# Binder design against ribosomal protein L30e

The target is the archaeal 50S ribosomal protein L30e.

Target sequence: MAKTKRGSTELADVNRELQKVVNGGELLIGAKETVKALKRKEAKLVIYASNCPEELRDNFKDADRGEAEEVIYYKYPANSLELGLACGKPYSIASLCITDAGESELLRLRTYNVSHEVQIEGINVNR

Starting binder sequence: GPSKKEKRELLARLRKEAAEAIKKIDYGGDPKKEAKELLQKLYKEVKPYFGDDATILKDKTAEDIDEVPDEDFNQRNAELIFNWMFNQFEALIN

The two are predicted to dock like this:
Amino acid sequence: MAKTKRGSTELADVNRELQKVVNGGELLIGAKETVKALKRKEAKLVIYASNCPEELRDNFKDADRGEAEEVIYYKYPANSLELGLACGKPYSIASLCITDAGESELLRLRTYNVSHEVQIEGINVNR
Amino acid sequence: GPSKKEKRELLARLRKEAAEAIKKIDYGGDPKKEAKELLQKLYKEVKPYFGDDATILKDKTAEDIDEVPDEDFNQRNAELIFNWMFNQFEALIN
């Protein structure tokens, strides 16, 4: 069964745009680097693997502190080994953050999972 | 030069030796230094069998070691990095 770029899955689109960040943007690997970037108000997108521990995600929310600068959170629909492979790395990545998307459309990808309207635990958006 | 069988036997032995060495790395000390020392030891053994491809894979593996944040360089990530390297050497045989 052949895959076309118009018929690709949501994950295939994410992986393609993530590769553009790896090649031409700024990406910080690991939960500690993600927390540092959030505290410095440099993080624009946080991607975390489906098996990322809840404690690490709580640390992201604490570092973000719900400030006016909105950070996009995306739950990668695969485990940390697969996220590492998507970045071209042989090692596991539980989380990463993007501080500069470069030429990538990752912050604007058509999936609602990467928009700022996709809220993650610890940010109250109820009306 | 070396037969496919000789290359496979070398890699099987080195993979086992590397796995044991990785378990003995002091991850509380300077584990990246120890991992790169292991990498250099393995490189000396594979170079006569794989020529310049061994140099390319050694350099790539060293980059992978350096790229992992220091606090995330644990036994599992070391195992993944070296297993990837051995898988690449095995692919060269076929």

Nothing here was measured: the structures and all effects on binding are computed predictions.

## Round 1: E67->A and N77->S

Replacing the binder's E67 with alanine and N77 with serine gives a predicted loss, so the starting design remains the incumbent. E67, on helix 3, forms a salt bridge with target K89 and rests against target Y91. N77, on helix 4, also touches that tyrosine and hydrogen bonds to the backbone of target S92. The variant has no reliable docked position, perhaps because the shorter side chains cannot reach these partners.

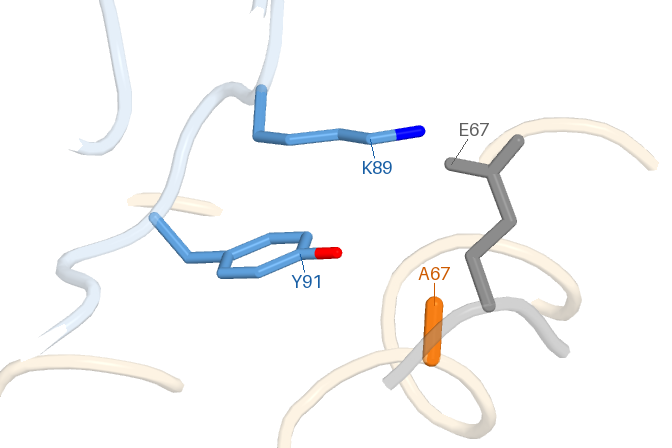
E67->A near target K89 and Y91, with the old side chain gray, the new one orange and target residues blue. Dashes in these pictures mark polar contacts in a single prediction; only those that persist from model to model count as bonds in the text.

## Round 2: E67->R and E71->M

E67->R with E71->M is expected to hurt and is dropped. Arginine would bring a positive charge up to target K89, while methionine removes the acid from a loop residue lying against target K32. Both changes plausibly make the binder less complementary to these lysines, though the complex is too uncertain to show it.

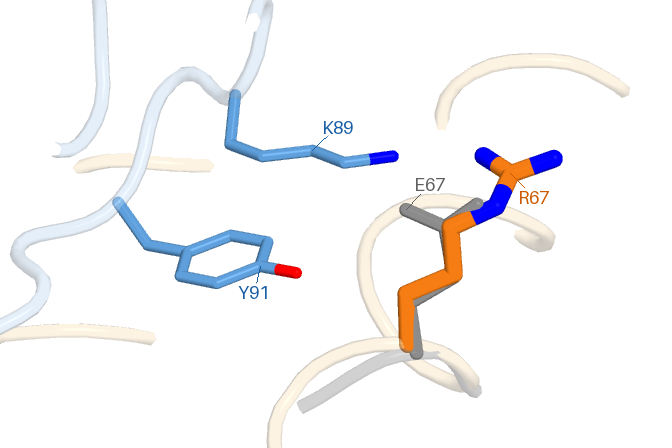
E67->R, overlaid on the earlier pose, near target K89 and Y91.

## Round 3: D64->I

D64->I, on helix 3, yields a better predicted binder, which becomes the incumbent. The aspartate packed against target P90; isoleucine keeps that contact and also reaches target Y91. The binder's E67 now packs along target K89 as well. Proline and tyrosine rings offer a largely nonpolar surface, which probably suits a hydrocarbon better than a carboxylate that prefers water.

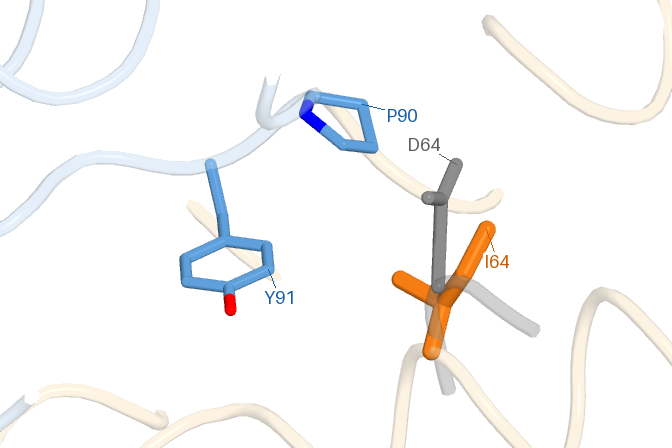
D64->I beside target P90 and Y91.

## Round 4: V68->A and E71->N

The loop replacements V68->A and E71->N bring a large predicted loss and are discarded. In the incumbent, V68 leans on target Y91, and E71 lies against target K32 and hydrogen bonds to its backbone. Less nonpolar bulk at the first position, or less reach and charge at the second, could explain why no dependable pose emerges.

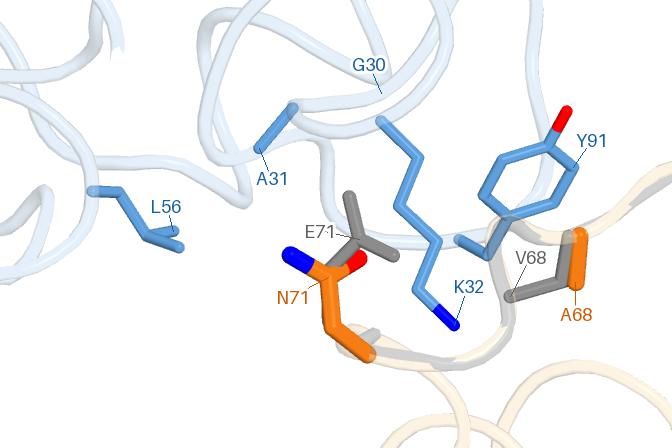
V68->A and E71->N, overlaid on the earlier pose, near target K32 and Y91.

## Round 5: E67->L and L80->P

With E67->L and L80->P, the design is expected to be a much weaker binder, and the incumbent stands. Leucine cannot form the salt bridge to target K89. The binder's L80 packs on target Y91 from helix 4, where proline would remove a backbone hydrogen bond and might bend the helix. The variant cannot be placed with confidence.

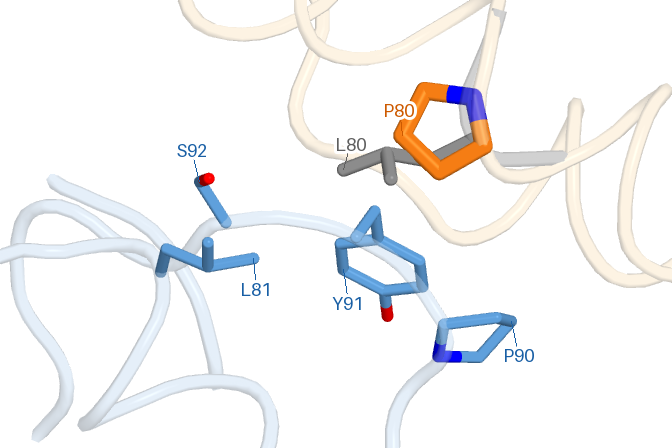
L80->P, overlaid on the earlier pose, near target L81, P90 and Y91.

## Round 6: E67->F and V68->F

E67->F and V68->F together are predicted to be very harmful, and neither is kept. The pair removes the charge facing target K89 and puts adjacent aromatic rings near target Y91, where valine already packs. Crowding is a possible cause, but the docking is too unsettled to confirm it.

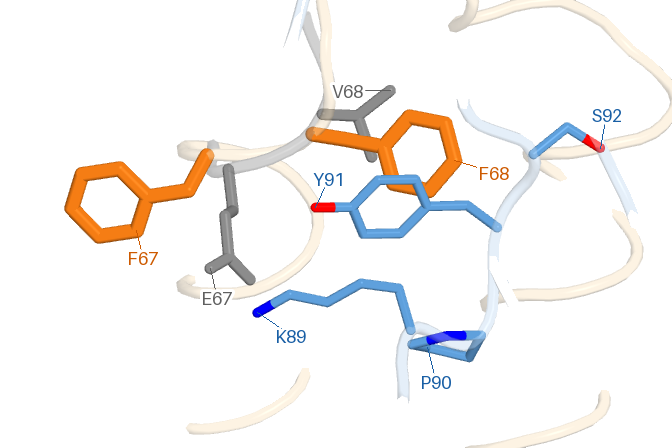
E67->F and V68->F, overlaid on the earlier pose, near target K89 and Y91.

## Round 7: E67->D and L80->I

Combining E67->D with L80->I makes a far poorer predicted binder, leaving the incumbent in place. Both replacements are conservative, yet no convincing pose survives. Aspartate keeps the charge but may fall short of target K89, and isoleucine branches closer to the backbone than leucine, which could alter the fit against target Y91.

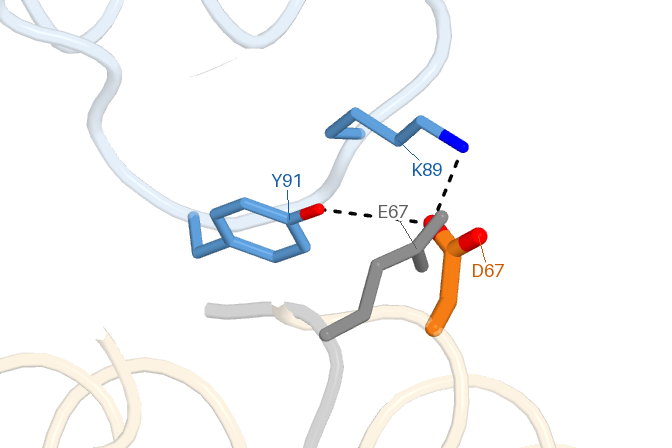
E67->D near target K89 and Y91.

## Round 8: R76->Y and L80->E

R76->Y plus L80->E is expected to hurt badly and is set aside. R76, on helix 4, has no lasting contact with the target, whereas L80 sits against target Y91. Burying a charge against that ring is the likelier problem, although the variant docks unreliably and the tyrosine's effect is not isolated.

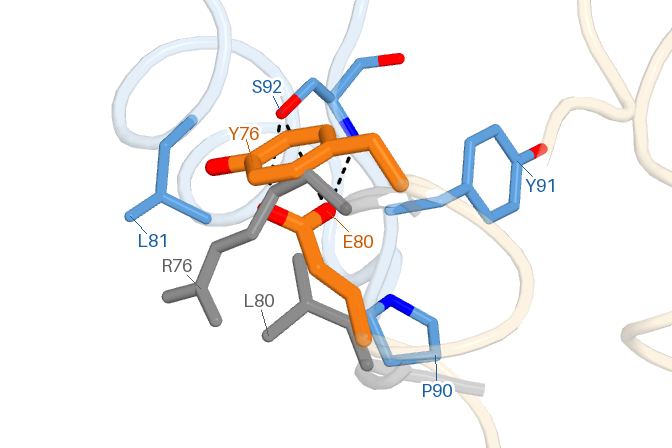
R76->Y and L80->E near target L81, P90 and Y91.

## Round 9: V68->T and L80->I

A large predicted loss follows V68->T and L80->I, so the incumbent is unchanged. Both original side chains pack on target Y91. Threonine swaps a methyl for a hydroxyl and isoleucine moves a branch; the absence of a trustworthy pose suggests that polarity, shape or both matter around this ring.

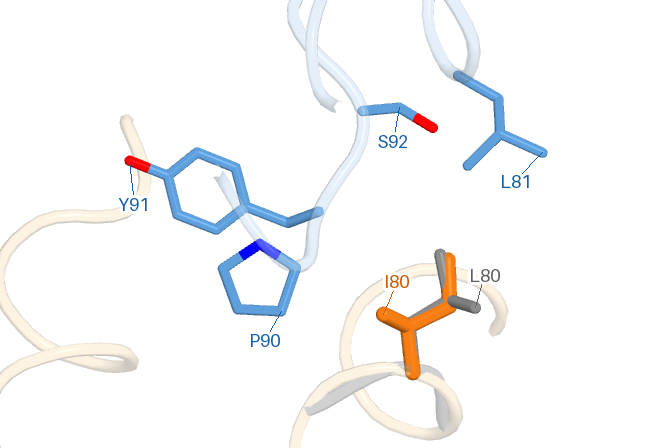
L80->I, overlaid on the earlier pose, near target L81, P90 and Y91.

## Round 10: P69->S and N77->H

P69->S with N77->H is expected to give a much weaker binder and goes no further. The loop residue P69 rests on target I29, in a strand, and serine offers less nonpolar surface and more flexibility. Histidine's ring may not reproduce the asparagine's hydrogen bond to the backbone of target S92. The resulting binding mode is unclear.

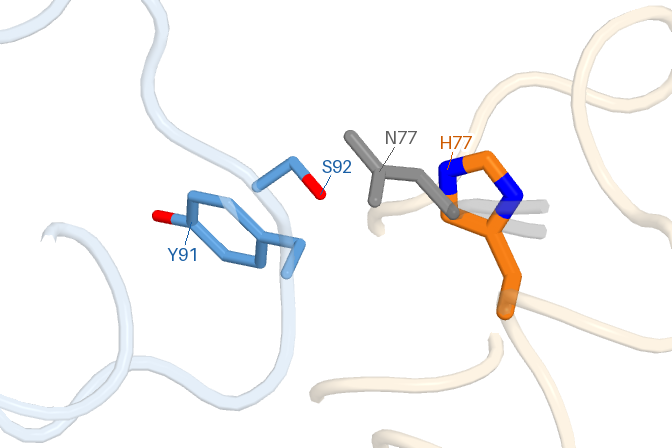
N77->H near target Y91 and S92.

## Round 11: P69->Q

P69->Q alone is predicted to be very harmful and is not retained. This single replacement is enough to leave the docking in doubt. Proline probably contributes both by packing on target I29 and by stiffening the loop that carries the binder's V68 and E71.

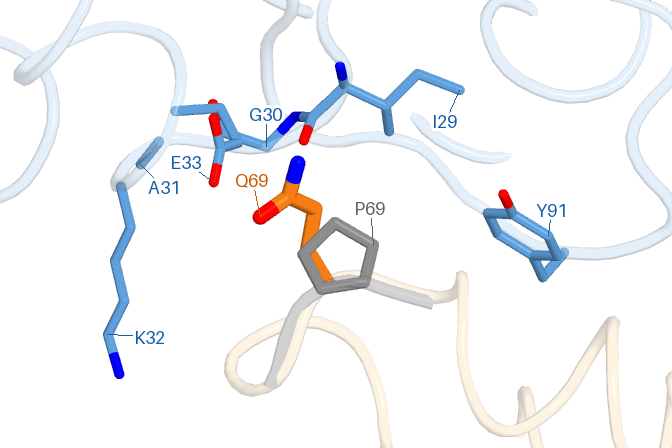
P69->Q, overlaid on the earlier pose, near target I29 and K32.

## Round 12: E67->Q and V68->D

E67->Q and V68->D produce a far poorer predicted binder, and the incumbent holds. Glutamine has glutamate's length but lacks the charge that pairs with target K89, while aspartate puts an acid where valine meets target Y91. No firm pose results, so moving the charge one residue along appears to be no substitute.

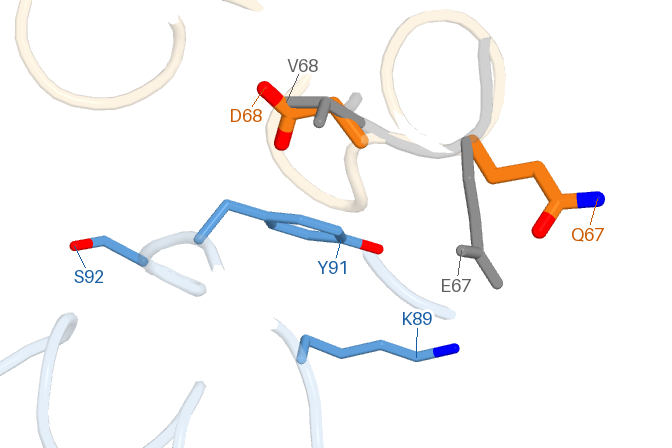
E67->Q and V68->D, overlaid on the earlier pose, near target K89 and Y91.

## Round 13: E67->M and I81->W

For E67->M with I81->W the result is a large predicted loss, and both are left behind. Methionine gives up the salt bridge to target K89. The binder's I81, on helix 4, only grazes target P90, but that need not mean there is room for tryptophan. The uncertain complex does not separate these explanations.

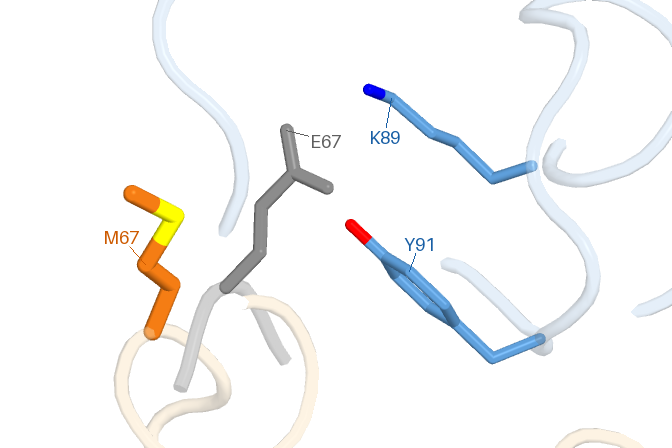
E67->M, overlaid on the earlier pose, near target K89 and Y91.

## Round 14: G28->K and N77->Q

G28->K and N77->Q are together expected to help, and both enter the incumbent. Loop position 28 makes no steady target contact before or after. Glutamine at 77 keeps the hydrogen bond to the backbone of target S92 and now packs on that serine instead of target Y91. Elsewhere, the binder's E67 gains contact with target Y91, and E71 loses its hydrogen bond to the backbone of target K32. The longer amide may fit better, but the lysine could also contribute indirectly.

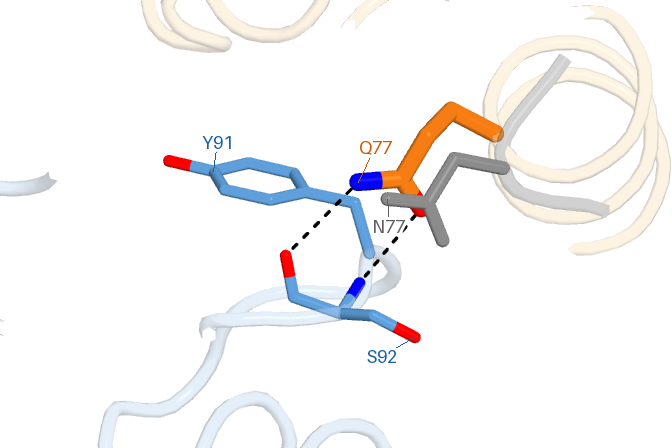
N77->Q beside target Y91 and S92.

## Round 15: Q77->K and I81->L

Q77->K with I81->L is expected to hurt severely, so the incumbent stays. Lysine replaces the amide bonded to the backbone of target S92 with a positive group that can only donate hydrogen bonds. Leucine reshapes a side chain that now packs on target Y91. Either might account for the lack of a credible pose.

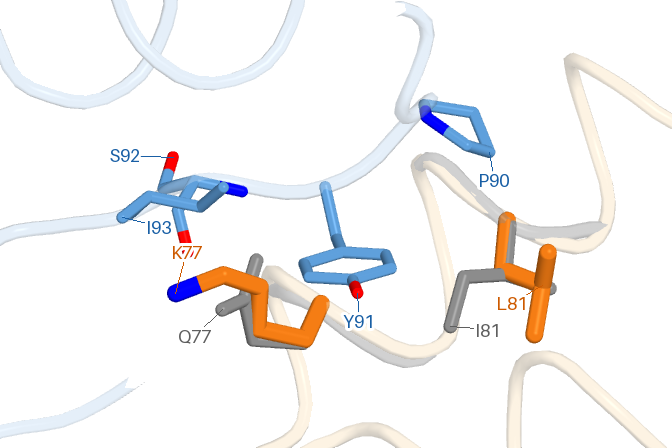
Q77->K and I81->L, overlaid on the earlier pose, near target Y91 and S92.

## Round 16: I56->A and I64->Y

The helix 3 replacements I56->A and I64->Y bring a large predicted gain and are carried forward. Position 56 has no persistent target contact as either residue. Tyrosine at 64 meets the same partners as isoleucine, target P90 and Y91, so the contacts alone do not explain the size of the change. An aromatic face may cover those rings more fully, though the alanine's share is unknown.

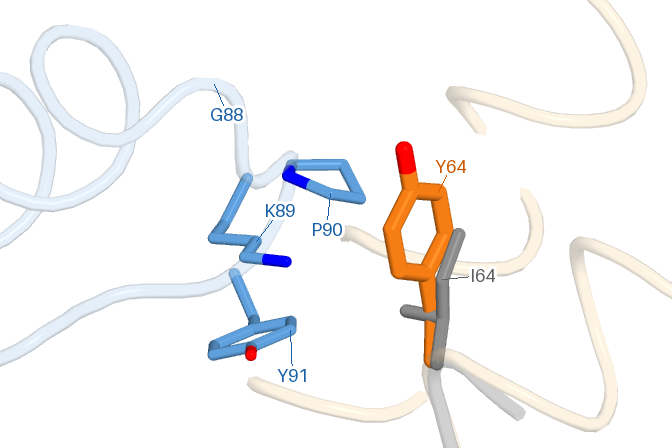
I64->Y beside target P90 and Y91.

## Round 17: P69->Q

On the new incumbent, P69->Q gives a poorer predicted binder and is again dropped. This time the complex stays defined: glutamine hydrogen bonds to the backbone of target I29, but the proline's packing on that residue is gone. The polar contact apparently does not make up for the ring's fit or rigidity.

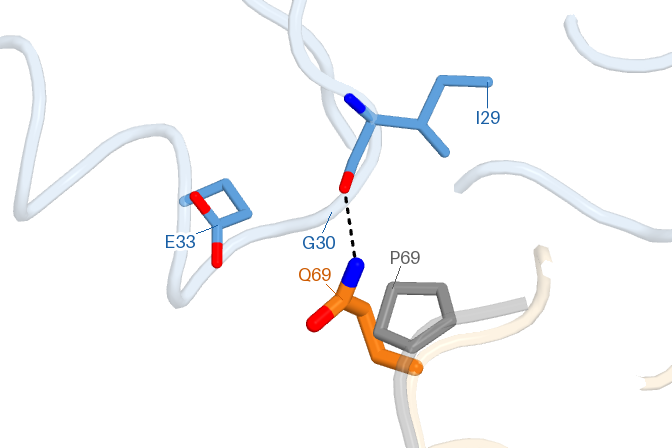
P69->Q beside target I29, G30 and E33.

## Round 18: E67->S

E67->S is predicted to be very harmful, and the glutamate stays. In the incumbent it forms the salt bridge with target K89 and both packs on and hydrogen bonds to target Y91. Serine still hydrogen bonds to that tyrosine, with a backbone hydrogen bond in addition, but the salt bridge and packing disappear. This isolated replacement suggests that glutamate's charge and length matter more than hydrogen bonding alone.

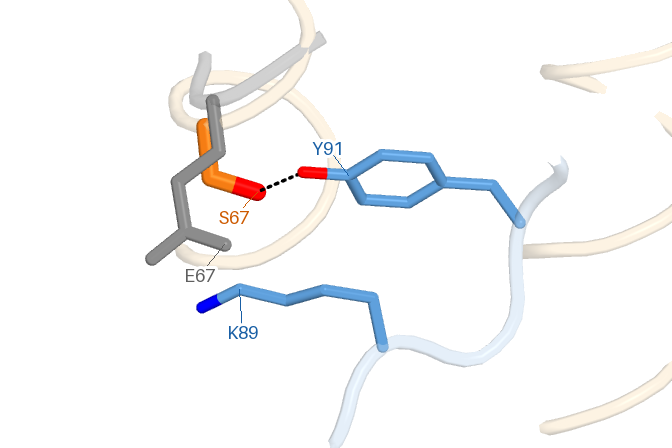
E67->S beside target K89 and Y91.

## The final design

The best design comes from round 16 and differs from the start by G28->K, I56->A, D64->Y and N77->Q. It is expected to be a much stronger binder than the starting design, and its interface is predicted with confidence.

Final sequence: GPSKKEKRELLARLRKEAAEAIKKIDYKGDPKKEAKELLQKLYKEVKPYFGDDATALKDKTAEYIDEVPDEDFNQRQAELIFNWMFNQFEALIN

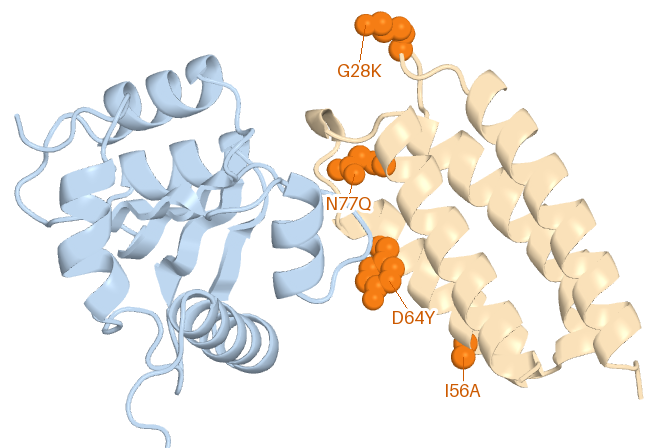
The final complex, with the target pale blue, the binder pale orange and side chains that differ from the start as orange spheres.

## What this target wants

The predictions favor a binder that surrounds the target loop from K89 to S92, above all Y91. Binder position 64 does best with a large side chain over target P90 and Y91: isoleucine improves on aspartate, and tyrosine, tested alongside A56, does better still. Position 67 favors glutamate, which pairs with target K89 while lying against the tyrosine. Position 77 favors a neutral amide that bonds to the backbone of target S92, with glutamine the best seen, in company with K28.

The binder's V68, L80 and I81 supply nonpolar packing on target Y91, with L80 also reaching target L81. Binder W84, never varied, covers target P90. At the second patch, binder P69 rests on target I29 and binder E71 on target K32.

The clearest things to avoid, on these predictions, are trading P69 for glutamine and E67 for a short neutral residue. Paired replacements also argue against adding charge or polarity to the side chains packed around target Y91, and against assuming that similar residues are interchangeable there.